A binder for this site on the Hpt domain-containing protein of Xanthomonadales bacterium faces a mixed chemical problem. Leucine and tyrosine side chains share a helical surface with acidic groups, polar groups and an arginine, while small glycine and alanine residues leave backbone within reach. Covering the greasy parts pays only if polar groups buried alongside them find partners.

The target sequence is: MSTDQALLELYFESLANRRGELQRGWDELRTGVGDEATVQRIKNHLHQLAGSAGAYGFAGLGDAARTLELVCADWLGAESAARDDVDRFSRRSQGDFDELDYQLEFVLQRAASA

The starting minibinder, 92 residues long, is: MEEEEETEEERRRRRRRRRRFYFEVFLKAVPALYRQLPKNLERIIEEFEEEGEELDEDSLEELFEKMADEIKAFIEFLIDFLKRIIERLREE

The two are predicted to dock like this:
């Protein structure tokens, strides 16, 4: 195994772990269990993902992460009285999450094939 | 089947090669992120300028916090890589 292959392997492990955390957090929002802290944790994961994905050639993943990050930031920046409930927020943002999860799946399935 | 038993010296050499291999993997991770970090910071600055925000204390503090968060993410990513490398080296 080359050092390049090992580098990508470590990145893919990190990505798979992050995908699980994102899915769990999003499910909390969808069921109404989550709160502001849940959205903040999701945003932090998206921030790290957006910041690093381009370095490893996954610009589409990085773009999808940044799109959803900005949506989370808008919700977090709104005054409490103006914020949607978290389940309503997740429904209107589901398309952005689905695109992110598609990009994660695409990258991780290519990794399993290599 | 009969397999030759690995000598202690052969085990030590294998462990040294494995350590050097993962050190080189780590060294590849740093330049990739180093090339990306300035781009990410420039994007944050450009977004601030495009929004036309006033240069008051609150706006500047927010800008600097966003830049600090980006640098933190860079460091945290490298730390994650180190932890994963340590785990790989514990496998024998």
């Amino acid at each position: 195994m080359s050092t390049d292959q090992a580098l990508l392997e470590l990145y893919f492990e990190s990505l798979a772990n992050r995908r699980g955390e994102l899915q769990r957090g999003w499910d909390e929002l969808r069921t109404g269990v989550g709160d502001e802290a849940t959205v903040q944790r999701i945003k932090n994961h998206l921030h790290q993902l957006a910041g690093s994905a381009g370095a490893y050639g996954f610009a589409g993943l990085g773009d999808a992460a940044r799109t959803l990050e900005l949506v989370c930031a808008d919700w977090l920046g709104a005054e409490s009285a103006a914020r949607d409930d978290v389940d309503r927020f997740s429904r209107r943002s589901q398309g952005d999450f689905d695109e992110l999860d598609y990009q994660l799946e695409f990258v991780l399935q290519r990794a399993a094939s290599a | 089947m009969e397999e030759e038993e690995e000598t202690e010296e052969e085990r030590r050499r294998r462990r040294r090669r494995r350590r050097r291999f993962y050190f080189e993997v780590f060294l590849k991770a740093v330049p990739a992120l180093y090339r990306q970090l300035p781009k990410n910071l420039e994007r944050i600055i450009e977004e601030f300028e495009e929004e036309g925000e006033e240069l008051d204390e609150d706006s500047l503090e927010e800008l600097f916090e966003k830049m600090a968060d980006e640098i933190k993410a860079f460091i945290e990513f490298l730390i994650d890589f180190l932890k994963r490398i340590i785990e790989r080296l514990r496998e024998e």

All structures and binding effects described here are computed predictions, not measurements. Each variant is compared with the parent, the best design so far, and replaces it only by scoring above it. Residues belong to the binder unless identified as the target's.

How does p.Gln36Met + p.Glu70Asp + p.Arg88Glu fare? It scores far below the parent and has no reliable bound model. Methionine cannot replace Gln36's side-chain hydrogen bonding near target Ala55, and aspartate has less reach toward target His47. Glu88 puts negative charge where arginine pairs with target Glu9 and Glu13. Any of these could contribute.

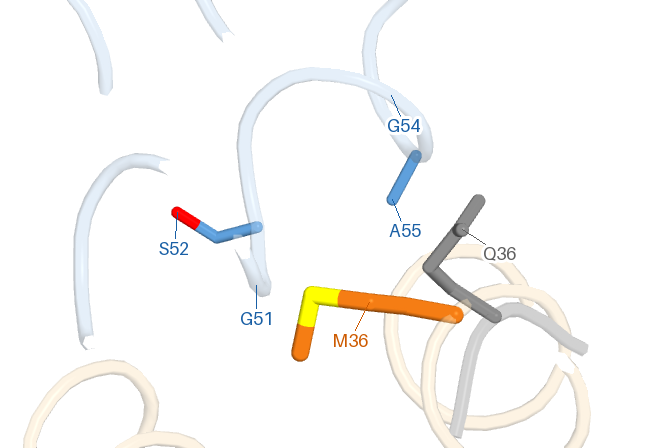
The p.Gln36Met change overlaid on the parent's pose, with the old side chain gray, the new orange, and target Gly54 and Ala55 blue. Each close-up shows one of several predicted models, with close polar atoms joined by dashes; only those that persist from model to model count as bonds in the text.

What does p.Asp69Ser + p.Phe77Ser do? It scores above the parent, and both changes carry forward. Ser69 hydrogen bonds to target His47, which aspartate only grazes. Ser77 gives up the ring's packing against target Tyr11, Ser52 and Tyr56, while Phe81 replaces Ala32 against that last tyrosine. Better polar pairing may explain the gain, but neither serine is tested alone.

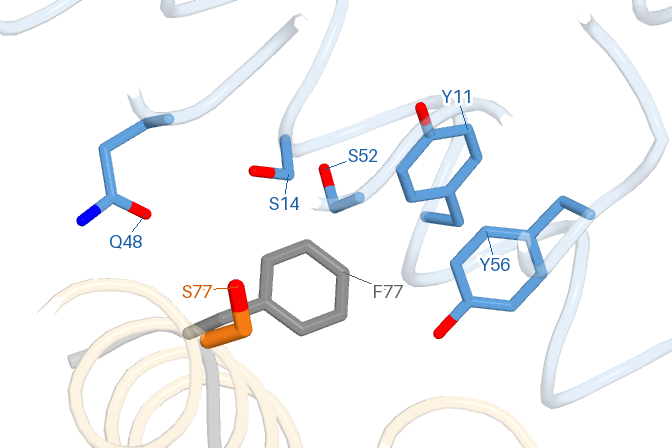
p.Phe77Ser beside target Tyr11, Ser52 and Tyr56.

Where does p.Tyr22Phe + p.Gln36Ser + p.Arg88Phe land? It scores far below the parent, its placement uncertain. Tyr22 has little contact to lose, but serine may be too short to reach the target's Ala55 backbone, and phenylalanine cannot form Arg88's salt bridges.

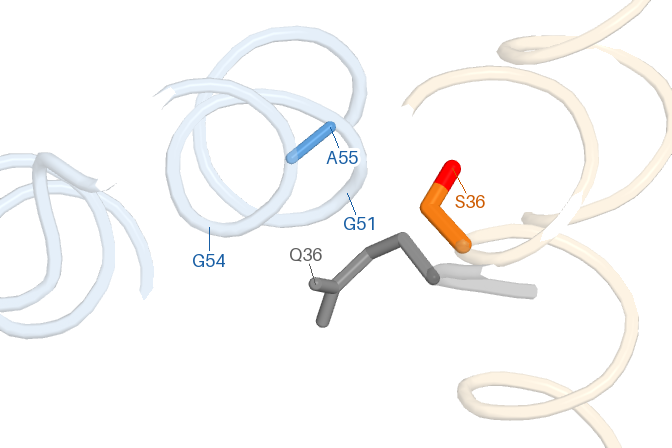
p.Gln36Ser overlaid near target Gly54 and Ala55.

What about p.Ala29Ile + p.Arg43Tyr + p.Glu70Tyr + p.Arg88Tyr? This variant scores far below the parent and yields no dependable complex. Added bulk near target Leu7 and His47 may crowd the interface. The tyrosines also remove Arg43's like charge beside target Arg66 and Arg88's attraction to the target's glutamates.

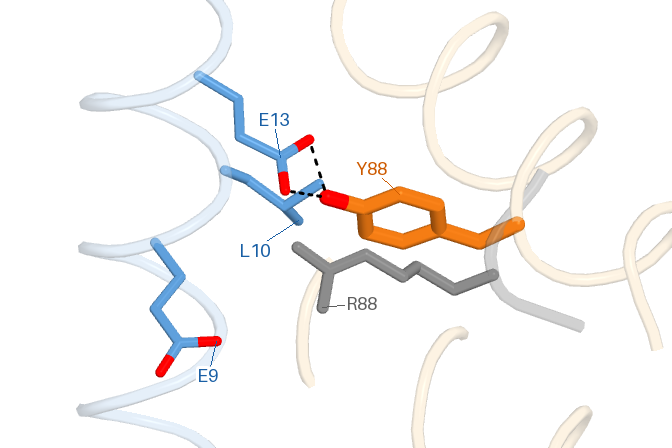
p.Arg88Tyr with target Glu9, Leu10 and Glu13.

How does p.Phe21Leu + p.Asn40Asp + p.Ser69Ala + p.Phe81Ile compare? It scores below the parent. Leu21 keeps target Ala6 but loses target Met1, Ser2 and Thr3. Ala69 drops the hydrogen bonding to target His47, and Ile81 makes only light contact. Asp40 trades a hydrogen bond to the target's Gly51 backbone for a salt bridge to target Arg66, apparently too little compensation.

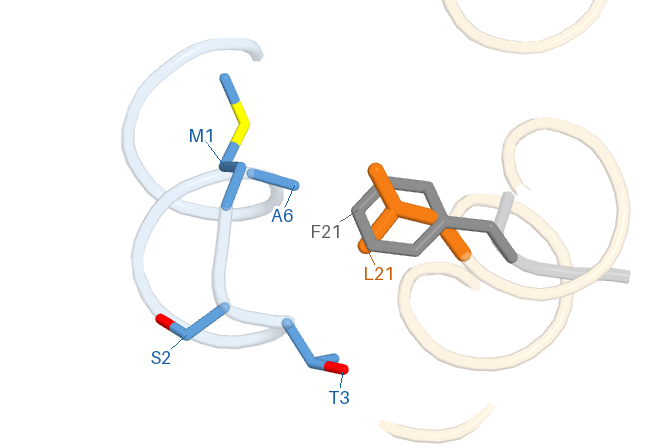
p.Phe21Leu beside target Met1, Ser2, Thr3 and Ala6.

What follows from p.Ala32Thr + p.Leu33Asn + p.Glu50Ala? The variant scores above the parent and replaces it. Where alanine and leucine only brush the surface, Thr32 rests against target Leu7 and Tyr56, and Asn33 contacts and hydrogen bonds to that tyrosine. Arg35 also gains a hydrogen bond to the target's Ala55 backbone. Position 50 makes no lasting contact, so the closer fit is the likelier cause.

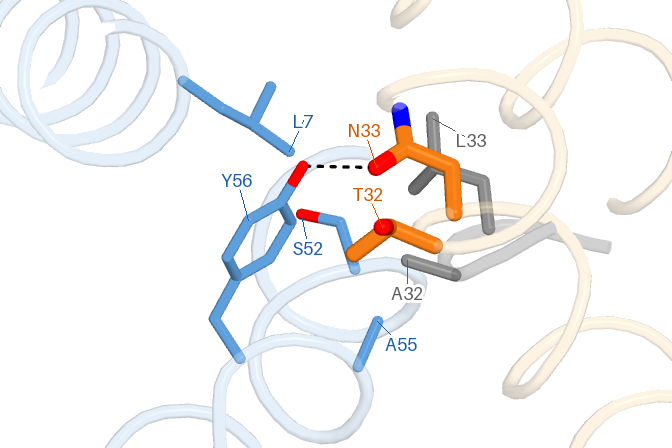
p.Ala32Thr + p.Leu33Asn near target Leu7, Ala55 and Tyr56.

And p.Asn33Trp + p.Glu76Gln + p.Arg84Pro? It scores far below the parent, with no trustworthy pose. Tryptophan may not fit where Asn33 bonds to target Tyr56, although Gln76 could still bond to target Gln48. Proline removes Arg84's salt bridge to target Glu13 and probably distorts the helix.

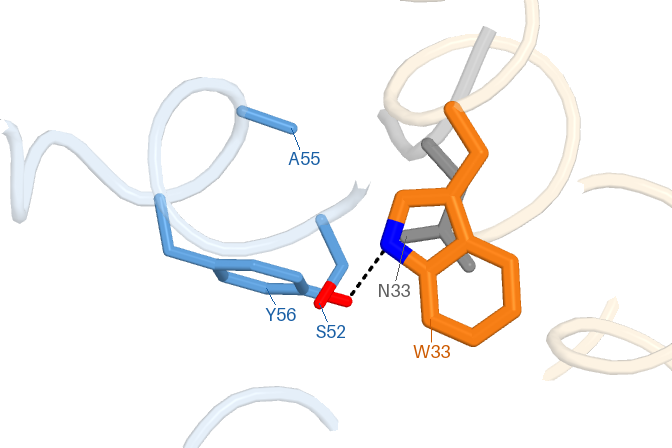
p.Asn33Trp beside target Ser52, Ala55 and Tyr56.

What happens with p.Phe21Tyr + p.Val25Ile + p.Asn40Glu + p.Glu47Ser? The combination scores far below the parent. Ile25 preserves valine's contacts, but Tyr21 retains only target Thr3. Glu40 abandons the target's Gly51 backbone and takes over Glu47's salt bridge to target Arg66, so charge pairing merely moves while packing and a hydrogen bond disappear.

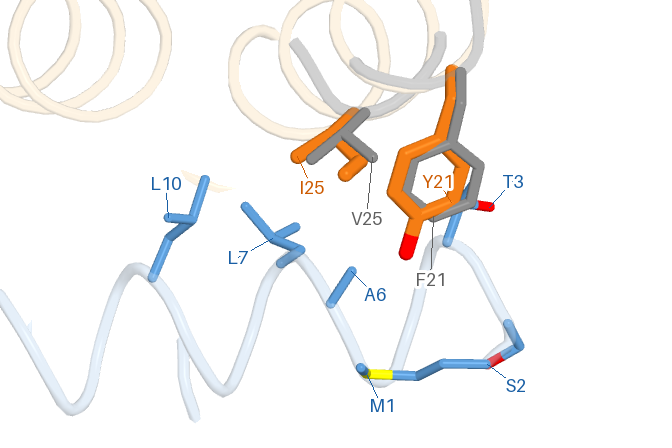
p.Phe21Tyr + p.Val25Ile with target Met1, Thr3, Ala6 and Leu7.

How does p.Lys28Tyr + p.Ser77Pro perform? It scores far below the parent and cannot be placed reliably. Lys28 hydrogen bonds to target Thr3 and pairs with target Asp4 through a charge that tyrosine lacks. Ser77 hardly meets the target, but proline there may bend the second helix.

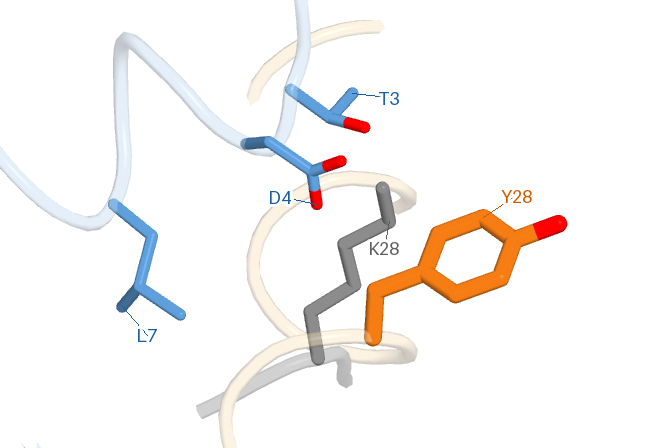
p.Lys28Tyr overlaid near target Thr3 and Asp4.

What comes of p.Tyr22Phe + p.Arg43Lys + p.Ser69Thr + p.Phe81Ile? It scores far below the parent, leaving the bound arrangement unresolved. Threonine adds a methyl group where Ser69 bonds to target His47, and isoleucine replaces a ring lying among target Leu7, Leu10, Tyr11 and Tyr56. These contacts do not clearly explain so large a fall.

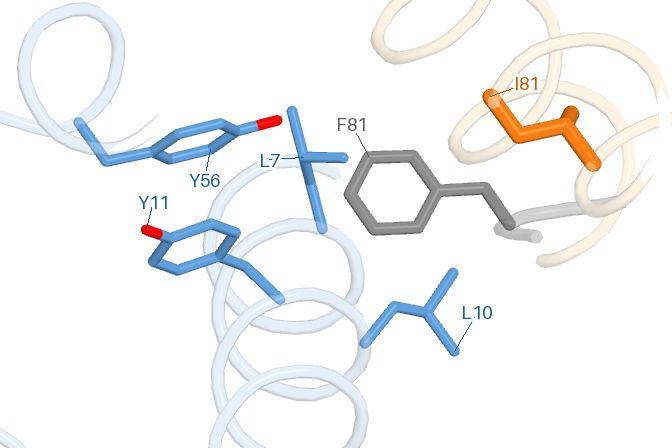
p.Phe81Ile overlaid among target Leu7, Leu10, Tyr11 and Tyr56.

Where does p.Asn40Ile + p.Glu76Val + p.Asp80His + p.Arg84Tyr stand? This set scores far below the parent, without a convincing complex. The original residues make polar contacts with target Gly51, Gln48, Ser14 and Glu13, respectively. Isoleucine and valine side chains cannot hydrogen bond and tyrosine is uncharged, so several partners probably go unsatisfied.

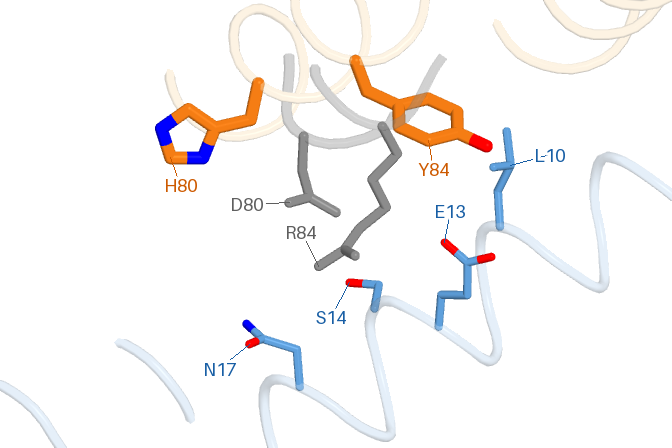
p.Asp80His + p.Arg84Tyr overlaid near target Glu13 and Ser14.

What is the effect of p.Phe21Ile + p.Ala29Ile + p.Asn33Phe? The result scores far below the parent, and its pose is doubtful. Ile21 may cover the target's N-terminus less well than a flat ring, Ile29 adds bulk near target Leu7, and Phe33 cannot reproduce asparagine's hydrogen bond to target Tyr56.

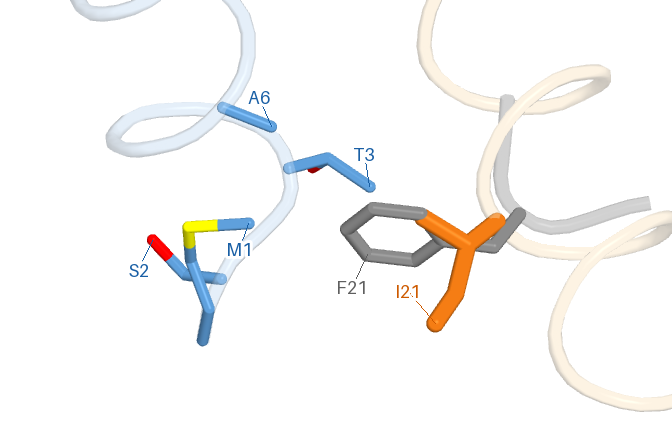
p.Phe21Ile overlaid beside target Met1, Ser2, Thr3 and Ala6.

How about p.Val25Ser + p.Arg35Met + p.Glu70Ile + p.Asp80Thr? It scores far below the parent, with no settled placement. Serine is probably a poor substitute for valine against target Thr3, Ala6 and Leu7. Hydrogen bonds from Arg35 to target Ala55 and Asp80 to target Ser14 are also at risk, whereas Glu70 makes little contact.

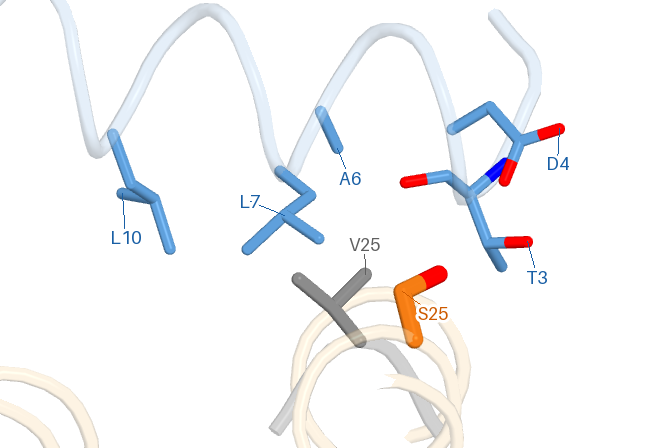
p.Val25Ser overlaid near target Thr3, Ala6 and Leu7.

What does p.Glu24Asp + p.Lys28Arg + p.Arg88Lys bring? It scores far below the parent despite conserving every charge. Position 24 remains marginal. Arg28 still pairs with target Asp4 but loses the hydrogen bond to target Thr3, while Lys88 keeps target Glu13 but loses target Glu9. Asn33's packing and Arg35's hydrogen bond also go, suggesting that geometry matters alongside charge.

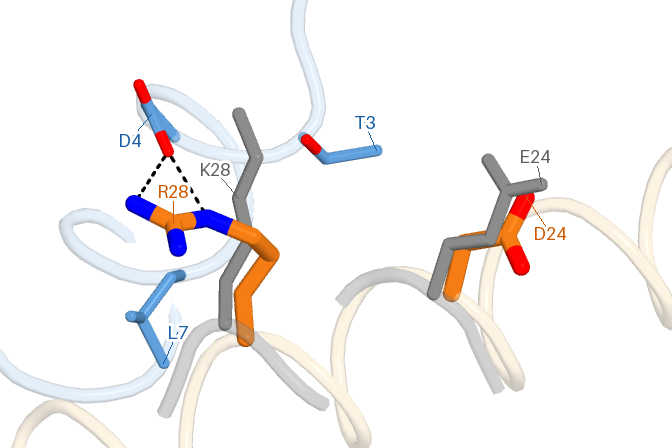
p.Glu24Asp + p.Lys28Arg beside target Thr3 and Asp4.

How does p.Val25Leu + p.Glu47Met + p.Glu76Ala + p.Arg88Phe turn out? It scores far below the parent and lacks a credible bound structure. Nonpolar groups replace the partners of target Arg66, Gln48, Glu9 and Glu13, while leucine may overfill Val25's space.

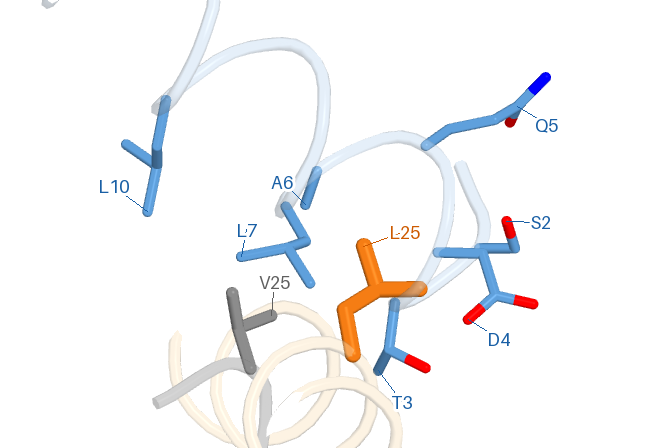
p.Val25Leu overlaid near target Thr3, Ala6 and Leu7.

What of p.Phe81Tyr + p.Arg88Asn? The pair scores far below the parent, its orientation uncertain. Tyrosine brings a hydroxyl that may be costly to bury near target Leu7 and Leu10, and short, neutral asparagine cannot replace Arg88's salt bridges.

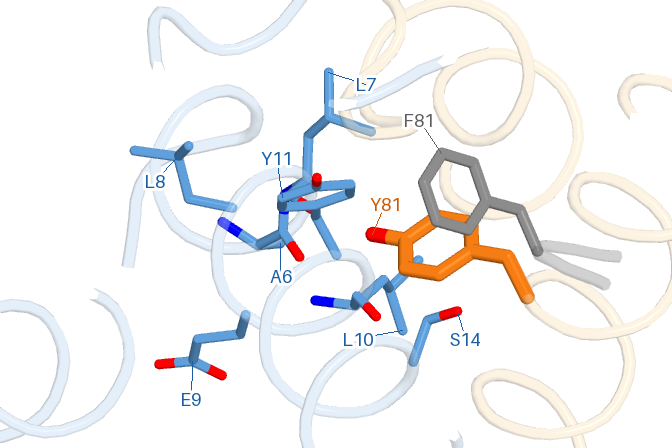
p.Phe81Tyr overlaid among target Leu7, Leu10 and Tyr11.

Where does p.Thr32Leu + p.Glu54Lys + p.Phe81Ile + p.Lys83Gly lead? It scores above the parent, and all these changes are kept. Leu32 lies against target Ala55 and Tyr56, leaving target Leu7, which Ala29 now contacts. Ile81 retains the target's leucines but not its tyrosines, and Arg84 gains target Leu10. Asn33's packing and Arg35's hydrogen bond are lost, so neither seems essential. Positions 54 and 83 make no persistent contact. Repacking may explain the gain, but Ile81 also appears in lower-scoring variants, and no single change can take the credit.

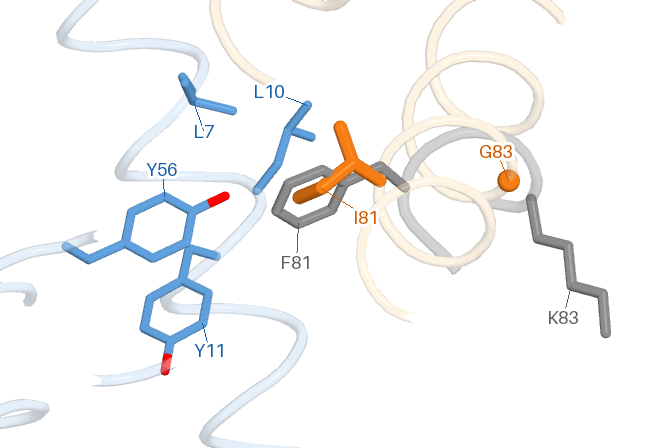
p.Phe81Ile + p.Lys83Gly with target Leu7, Leu10, Tyr11 and Tyr56.

How does p.Val25Leu + p.Lys28Ala + p.Arg43Ser + p.Arg88Tyr do? It scores far below the parent, with no reliable pose. Serine removes a like charge near target Arg66, but Ala28 and Tyr88 cannot form the salt bridges to target Asp4 and Glu13, and Leu25 may crowd its neighbors.

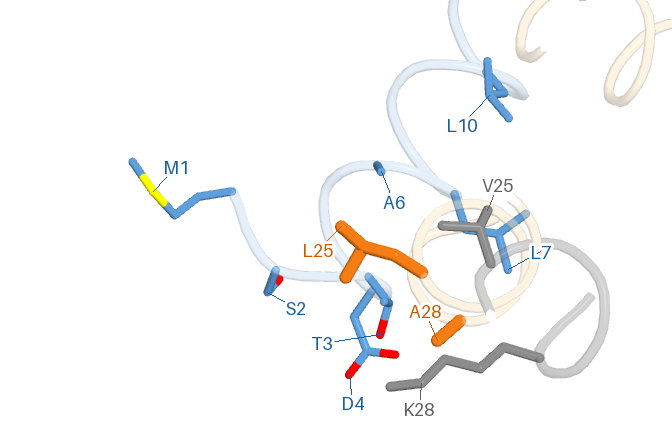
p.Val25Leu + p.Lys28Ala overlaid near target Thr3, Asp4 and Leu7.

The best design overall carries p.Ala32Leu + p.Leu33Asn + p.Glu50Ala + p.Glu54Lys + p.Asp69Ser + p.Phe77Ser + p.Phe81Ile + p.Lys83Gly. It scores far above the start and has a confidently predicted interface.

Its sequence is: MEEEEETEEERRRRRRRRRRFYFEVFLKAVPLNYRQLPKNLERIIEEFEAEGEKLDEDSLEELFEKMASEIKAFIESLIDILGRIIERLREE

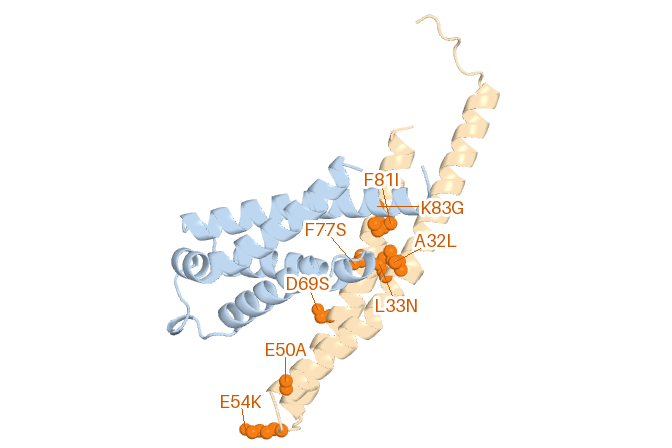
The final complex, with the target pale blue, the binder pale orange and side chains differing from the start as orange spheres.

Because the changes come in groups, preferences at single positions remain inferences. The predictions favor nonpolar cover from the target's N-terminus to its Leu10, supplied by aromatic Phe21, compact Val25 and Ala29, and aliphatic Ile81 and Ile85. Around target Ala55 and Tyr56, they favor Leu32 for packing beside Asn33 for hydrogen bonding, with no ring needed at position 77.

They also favor the amides Gln36 and Asn40 against target backbone, and hydrogen bonds from Ser69, Glu76 and Asp80 to target His47, Gln48 and Ser14. Positive Lys28 meets target Asp4, Arg84 and Arg88 meet target Glu13, and negative Glu47 meets target Arg66. For predicted binding, avoid prolines in the second helix, aromatics at position 33, replacing Phe21 or Arg88, and exchanging paired polar groups for greasy ones.